Student: The target is the bacterial addiction module toxin RelE: MVGAVEYKASVASDLRRLERRAALRVLATIERALGTRGRQGEALGGEFAGLYRLRAGDYRVIYARTDRGYLVLRIAHRGEVYRDAPRRPG

The starting nanobody is: EVQLVESGGGLVQPGGSLTLSCAASGSISSSDYMAWYRQAPGKKRELVAGIYTERNKNYADSVKGRFTISRDNAKNSVYLQMNSLRAEDTAVYYCAVTSGSSVGWQHWGQGTLVTVSS

The two are predicted to dock like this:
């Protein structure tokens, strides 16, 4: 049925890099897509095979399916989500 | 720096069992996401199992009920128990970890070969 949405600890830093309104919109998108209806995003390939992506405006949410639901691994702007490792939290 | 070393591969008959181990040297955190991938000849690398915590695991559909991932944070290790092995499980198995604020697999092991053949 609908599973739990959990967040990898580093995602807190990801959210702090976003403007407050953008962070709230991304979180709302995650809850609507994963928390209540179980609707999944797109499957990824290549070195990210087995992971999934949701789109939230200009932001991307990378997550894994788990036995208990979903685990969010990263939230970033679409231009940096795949290769741009943040140097450090802001 | 983190180095990952897989072990436990080998030749096994169909229906047999193997336990793969992945030992990490260097700092990995109990909050890192770790996974096993495999790549069979002529095929793309695929996720086999992942673990964040003992309550946060995932498996590829093709291995559910047969494989179990676990981790021992005190030993900086992750394990893959493989039961009821089939010829289609033949592949090089890789351990991977993602840490910090990046989702990319920052560290990969060298791989360990599992051959399932009669």
């Amino acid at each position: 049925m609908v599973g739990a949405v959990e967040y990898k600890a580093s995602v807190a830093s990801d959210l702090r890099r976003l403007e407050r309104r953008a962070a709230l919109r991304v979180l709302a998108t995650i809850e609507r897509a994963l928390g209540t209806r179980g609707r999944q995003g797109e499957a990824l390939g290549g070195e990210f095979a087995g992971l999934y992506r949701l789109r939230a405006g200009d932001y991307r949410v990378i997550y894994a399916r788990t036995d208990r639901g979903y685990l969010v691994l990263r939230i970033a702007h679409r231009g940096e989500v795949y290769r741009d490792a943040p140097r450090r939290p802001g | 720096e983190v180095q990952l070393v897989e072990s436990g591969g080998g030749l096994v008959q169909p229906g047999g069992s193997l336990t793969l181990s992945c030992a990490a040297s260097g700092s990995i955190s109990s909050s890192d996401y770790m996974a096993w991938y495999r790549q069979a000849p002529g095929k793309k690398r695929e996720l086999v199992a992942g673990i964040y915590t003992e309550r946060n695991k995932n498996y590829a559909d093709s291995v559910k009920g047969r494989f179990t991932i676990s981790r021992d944070n005190a030993k900086n290790s992750v394990y893959l128990q493989m039961n009821s092995l089939r010829a289609e499980d033949t592949a090089v198995y890789y351990c991977a970890v993602t840490s910090g604020s990046s989702v990319g697999w920052q560290h990969w092991g060298q791989g360990t070969l599992v051959t399932v053949s009669s």

Tutor: Every structure and binding effect here is a computer prediction, not a measurement.

Student: The binder's S31, in CDR1, grazes target K8 and A9. Would it bind better or worse after S to T at position 31?

Tutor: Neither, predicted binding is similar, so the baseline stays. T31 rests against target A9, but its extra methyl seems to add little.

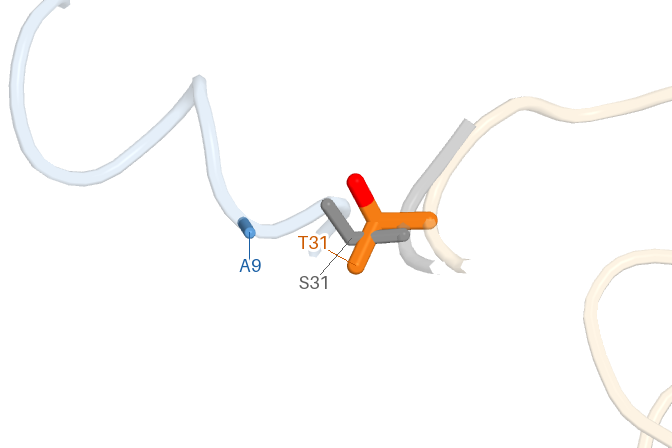
S to T at position 31 beside target A9, with the old side chain gray, the new one orange and target residues blue. Here and below, any dashes link polar atoms that lie close in one sampled model; the description keeps to bonds found in a majority of the models.

Student: Binder Y33 lies against target L71 and L73, while the backbones of binder K57 and G100 hydrogen-bond to target D67 and to K8 and S10, respectively. Do Y to V at position 33, K to N at 57 and G to Q at 100 make a better binder?

Tutor: No, a far worse one is predicted. No reliable pose emerges, so contacts cannot tell us which mutation is responsible.

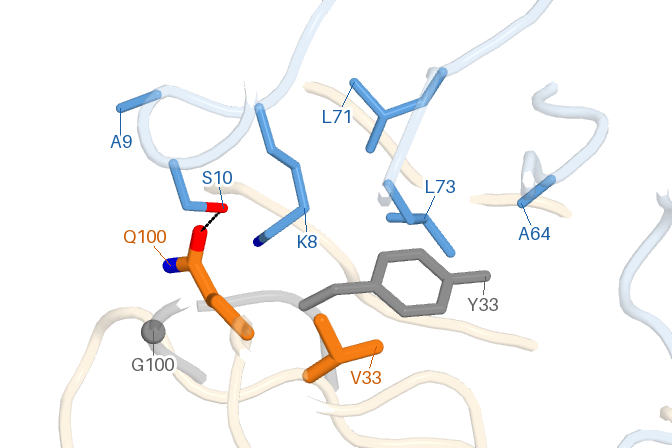
G to Q at position 100 and Y to V at 33, with target K8, S10, L71 and L73.

Student: In CDR2, Y52 touches target K8 and L71 and hydrogen-bonds to the A9 backbone. Say we engineer Y to I at position 52. Gain, loss, or no real change?

Tutor: A predicted loss, with the binder's placement uncertain. Isoleucine lacks both the ring and the hydroxyl, and either could matter.

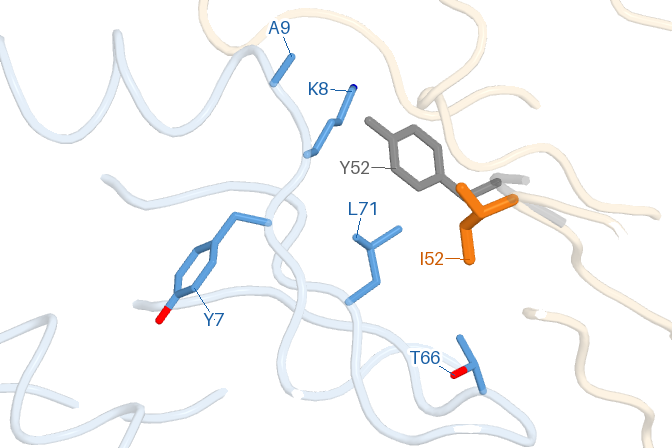
Y to I at position 52, near target K8, A9 and L71.

Student: N58, also in CDR2, sits against target R65 and T66. Would binding be better or worse after N to Y at position 58?

Tutor: Better, by prediction, and this candidate becomes the baseline. Y58 meets the same residues, probably offering the long arginine side chain a broader face. Binder Y33 also gains target A64, and binder V103 gains target Y82.

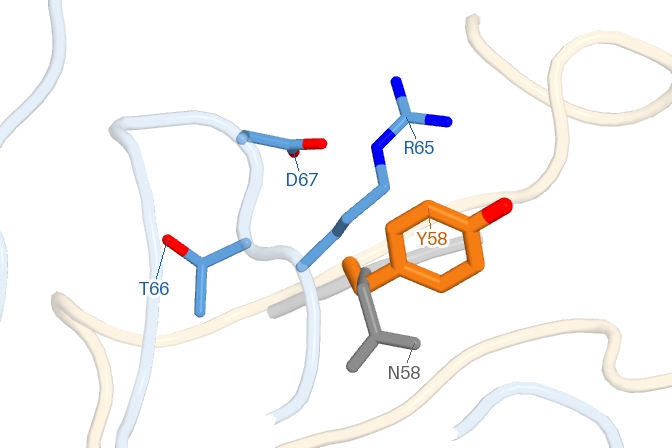
N to Y at position 58, beside target R65, T66 and D67.

Student: Binder Y52 contacts target K8, A9 and L71; in CDR3, G100 bonds to target K8 and S10, and G104 skims target F48. Do Y to M at position 52, G to Q at 100 and G to V at 104 improve the binder?

Tutor: No, it is predicted to be worse. M52 keeps target K8 and L71 but drops the A9 bond, Q100 loses its backbone bonds, and V104 still only skims. Those losses may outweigh new links from binder D32 and S99 to target K8.

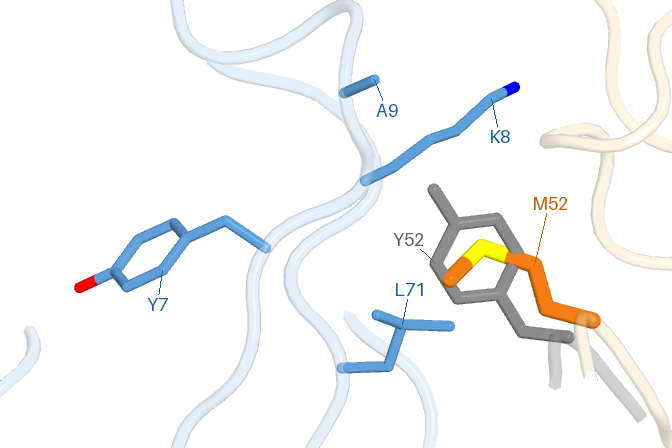
Y to M at position 52, with target Y7, K8, A9 and L71.

Student: Binder S31 grazes target K8 and A9, binder Y33 covers target A64, L71 and L73, and binder N56 hydrogen-bonds to target E6. Say we make S to P at position 31, Y to V at 33 and N to D at 56. Gain, loss, or no real change?

Tutor: A large predicted loss, without a trustworthy pose. Removing the ring or putting an acid beside target E6 could hurt, but neither is isolated.

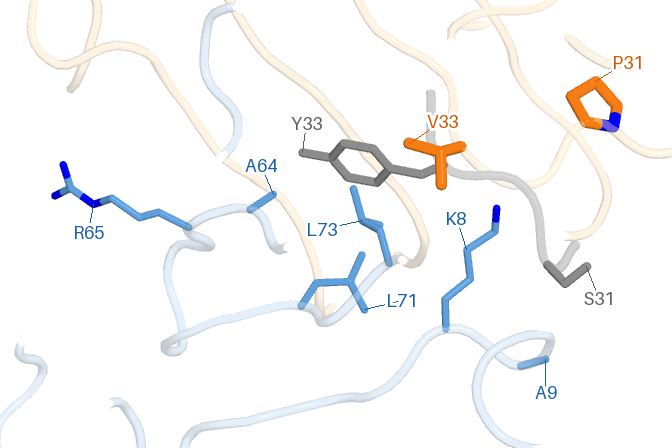
Y to V at position 33 and S to P at 31, with target K8, A9, A64, L71 and L73.

Student: Binder G104 hardly reaches target F48. Would binding be better or worse after G to P at position 104?

Tutor: Better in the model, making this the baseline. P104 nestles against target F48 and L51, plausibly filling hydrophobic space while stiffening CDR3. Binder Y58 and S101 gain hydrogen bonds to target R65 and S10, respectively, and binder W105 meets target F48, though binder V103 leaves target I62.

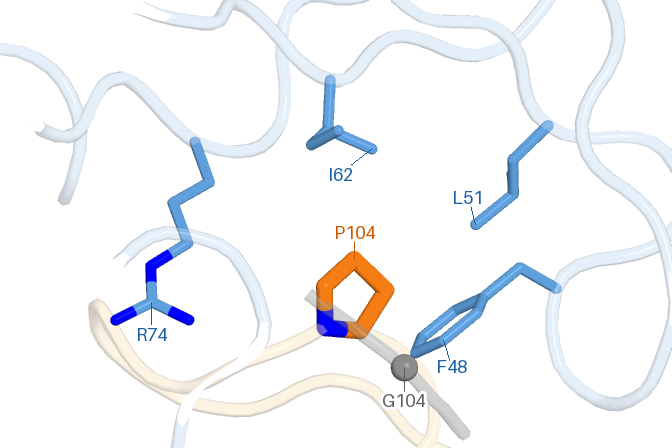
G to P at position 104, among target F48, L51, I62 and R74.

Student: Binder Y33 covers target A64, L71 and L73. Does Y to I at position 33 make a better binder?

Tutor: No, a worse one is expected. I33 touches target K8 and L73 but misses A64 and L71, and the newly gained hydrogen bonds disappear. Isoleucine seems too short to span this patch.

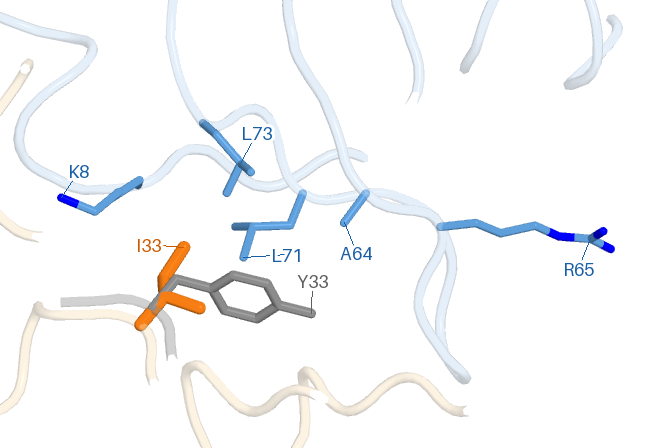
Y to I at position 33, with target K8, A64, L71 and L73.

Student: Binder Y58 leans on target R65 and T66, and binder P104 and W105 both contact target F48 and L51. Say we introduce Y to A at position 58, P to L at 104 and W to F at 105. Gain, loss, or no real change?

Tutor: A computed loss. L104 finds target F48, I62 and R74, but A58 and F105 make only faint contact. Shrinking both aromatic side chains may be the cost, though the effects are entangled.

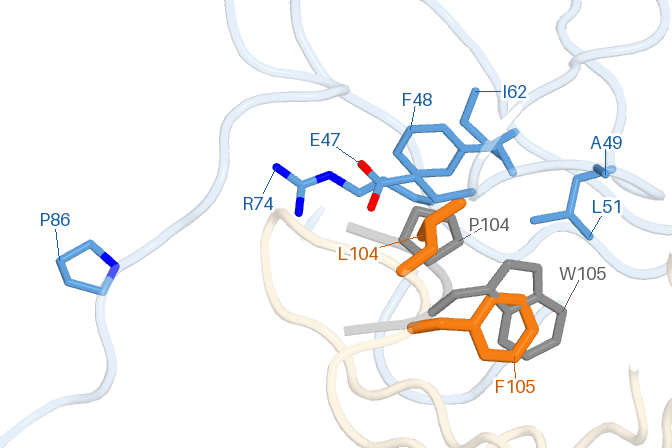
P to L at position 104 and W to F at 105, with target E47, F48, L51, I62 and R74.

Student: Binder N56 bonds to target E6, binder Y58 engages target R65 and T66, and T98 in CDR3 brushes target K8. Better or worse after N to L at position 56, Y to V at 58 and T to V at 98?

Tutor: Worse, the prediction says. L56 touches target E6 and R68, and V58 keeps its neighbors, but neither hydrogen-bonds; V98 remains marginal. Lost polar bonding and a smaller surface at 58 are plausible causes.

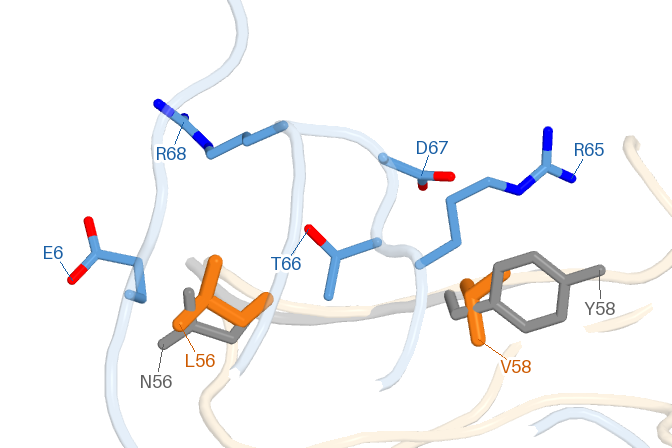
Y to V at position 58 and N to L at 56, with target E6, R65, T66 and R68.

Student: S102 in CDR3 scarcely meets target R74. Does S to A at position 102 improve the binder?

Tutor: No, it is predicted to be about the same, and the baseline keeps serine. A102 only brushes target R74 and A85, suggesting the hydroxyl contributes little.

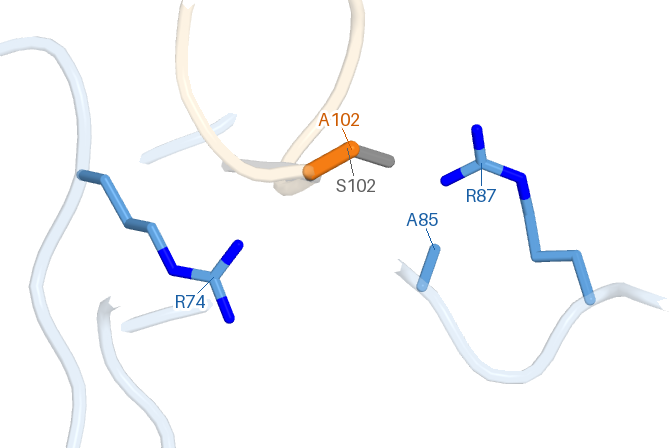
S to A at position 102, near target R74, A85 and R87.

Student: Binder K57 pairs backbones with target D67, and binder P104 and W105 rest on target F48 and L51. Say we engineer K to H at position 57, P to L at 104 and W to I at 105. Gain, loss, or no real change?

Tutor: A predicted loss. H57 adds a hydrogen bond to target D67, and L104 contacts target F48, I62, V81 and Y82. However, I105 makes little contact, and binder G100 and S101 lose their bonds to the target's K8 and S10 region. CDR3 may be shifting at the expense of its anchors.

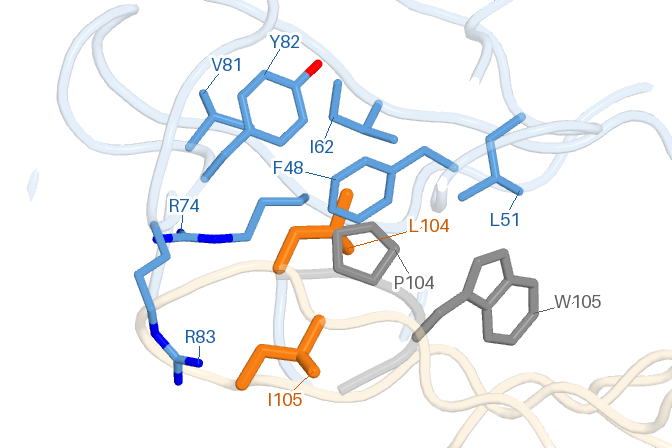
P to L at position 104 and W to I at 105, with target F48, L51, I62, V81 and Y82.

Student: Binder Y33 still spans target A64, L71 and L73. Would binding be better or worse after Y to L at position 33?

Tutor: Worse, as modelled. L33 retains only target L73. As with isoleucine, hydrophobicity apparently cannot replace tyrosine's reach and flat shape.

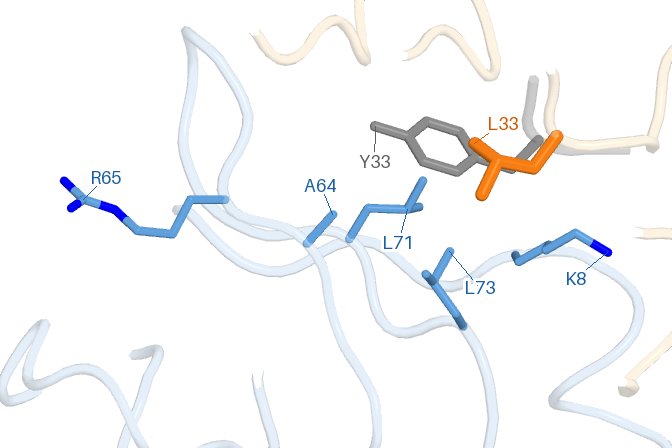
Y to L at position 33, beside target A64, L71 and L73.

Student: Binder S31 grazes target K8 and A9, binder T98 brushes that same lysine, and binder Y58 bonds to target R65 while touching T66. Do S to D at position 31, Y to F at 58 and T to S at 98 make a better binder?

Tutor: Yes, they are predicted to, and this candidate becomes the baseline. D31 settles against target K8 and A9 and hydrogen-bonds to both and to S10. The S98 backbone bonds to target K8, and binder S101 now lies against target S10 and V11. F58 keeps its packing without the hydrogen bond. The richer polar network probably helps, though this candidate alone cannot assign credit.

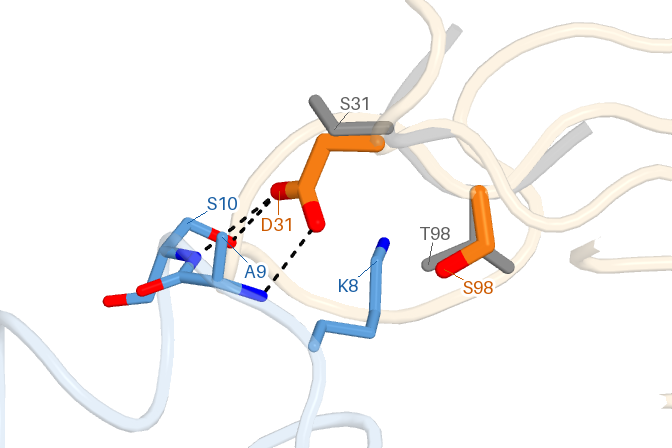
S to D at position 31 and T to S at 98, with target K8, A9 and S10.

Student: Binder F58 lies on target R65 and T66. Say we make F to P at position 58. Gain, loss, or no real change?

Tutor: A large predicted loss, despite new salt bridges elsewhere. P58 keeps only target T66, and binder K57 loses its backbone bond to target D67. Besides removing the aromatic face, proline likely distorts this strand.

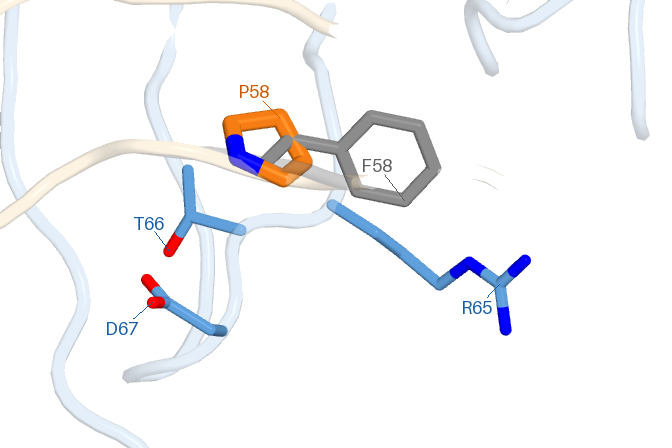
F to P at position 58, beside target R65, T66 and D67.

Student: Binder D31 hydrogen-bonds along target K8, A9 and S10. Better or worse after D to S at position 31?

Tutor: Worse, by prediction. S31 loses those bonds and barely reaches target K8 and A9. This isolated reversal supports a contribution from aspartate, probably through its carboxylate accepting hydrogen bonds at the start of the target helix.

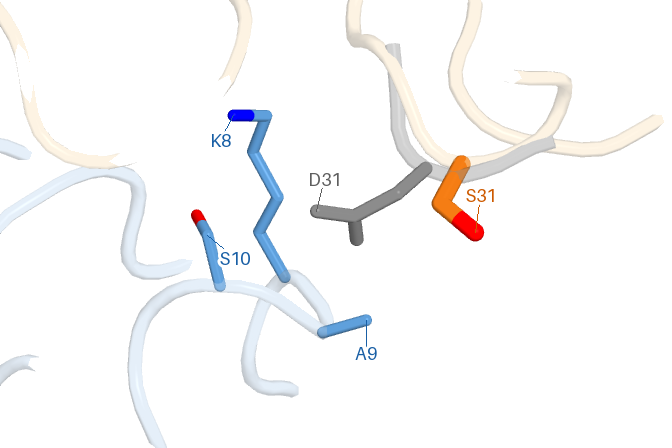
D to S at position 31, with target K8, A9 and S10.

Student: Which candidate is best overall?

Tutor: The one carrying D31, F58, S98 and P104, predicted to bind far better than the start, with a confidently modelled interface: EVQLVESGGGLVQPGGSLTLSCAASGSISSDDYMAWYRQAPGKKRELVAGIYTERNKFYADSVKGRFTISRDNAKNSVYLQMNSLRAEDTAVYYCAVSSGSSVPWQHWGQGTLVTVSS

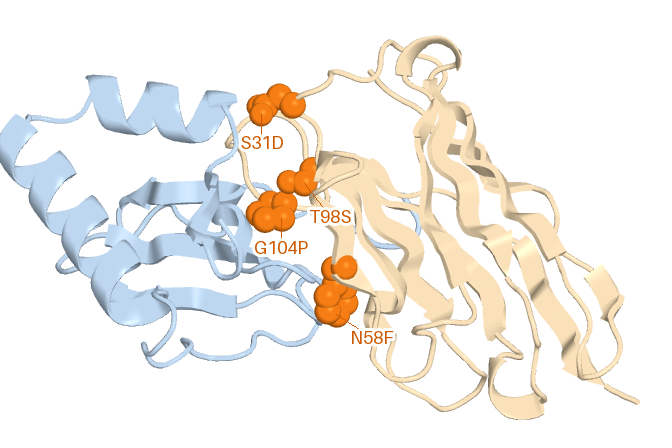
The final complex, with the target pale blue, the binder pale orange and side chains differing from the start as orange spheres.

Student: What does this target want from a binder?

Tutor: The predictions favor aromatic rings at three binder positions: Y33 across target A64, L71 and L73, Y52 against target K8 and L71, and F or Y at 58 against target R65 and T66. In CDR3, they favor P104 on the hydrophobic patch around target F48 and L51, flanked by V103 and W105, whose individual contributions are untested.

The target's K8 to S10 stretch suits hydrogen-bonding partners: the binder's D31 and the backbones of its small S98, G100 and S101. The predictions argue against aliphatic replacements at 33 or 52 and proline at 58, and, less certainly because those mutations come in groups, against enlarging binder G100, shrinking W105 or giving up N56's bond to target E6.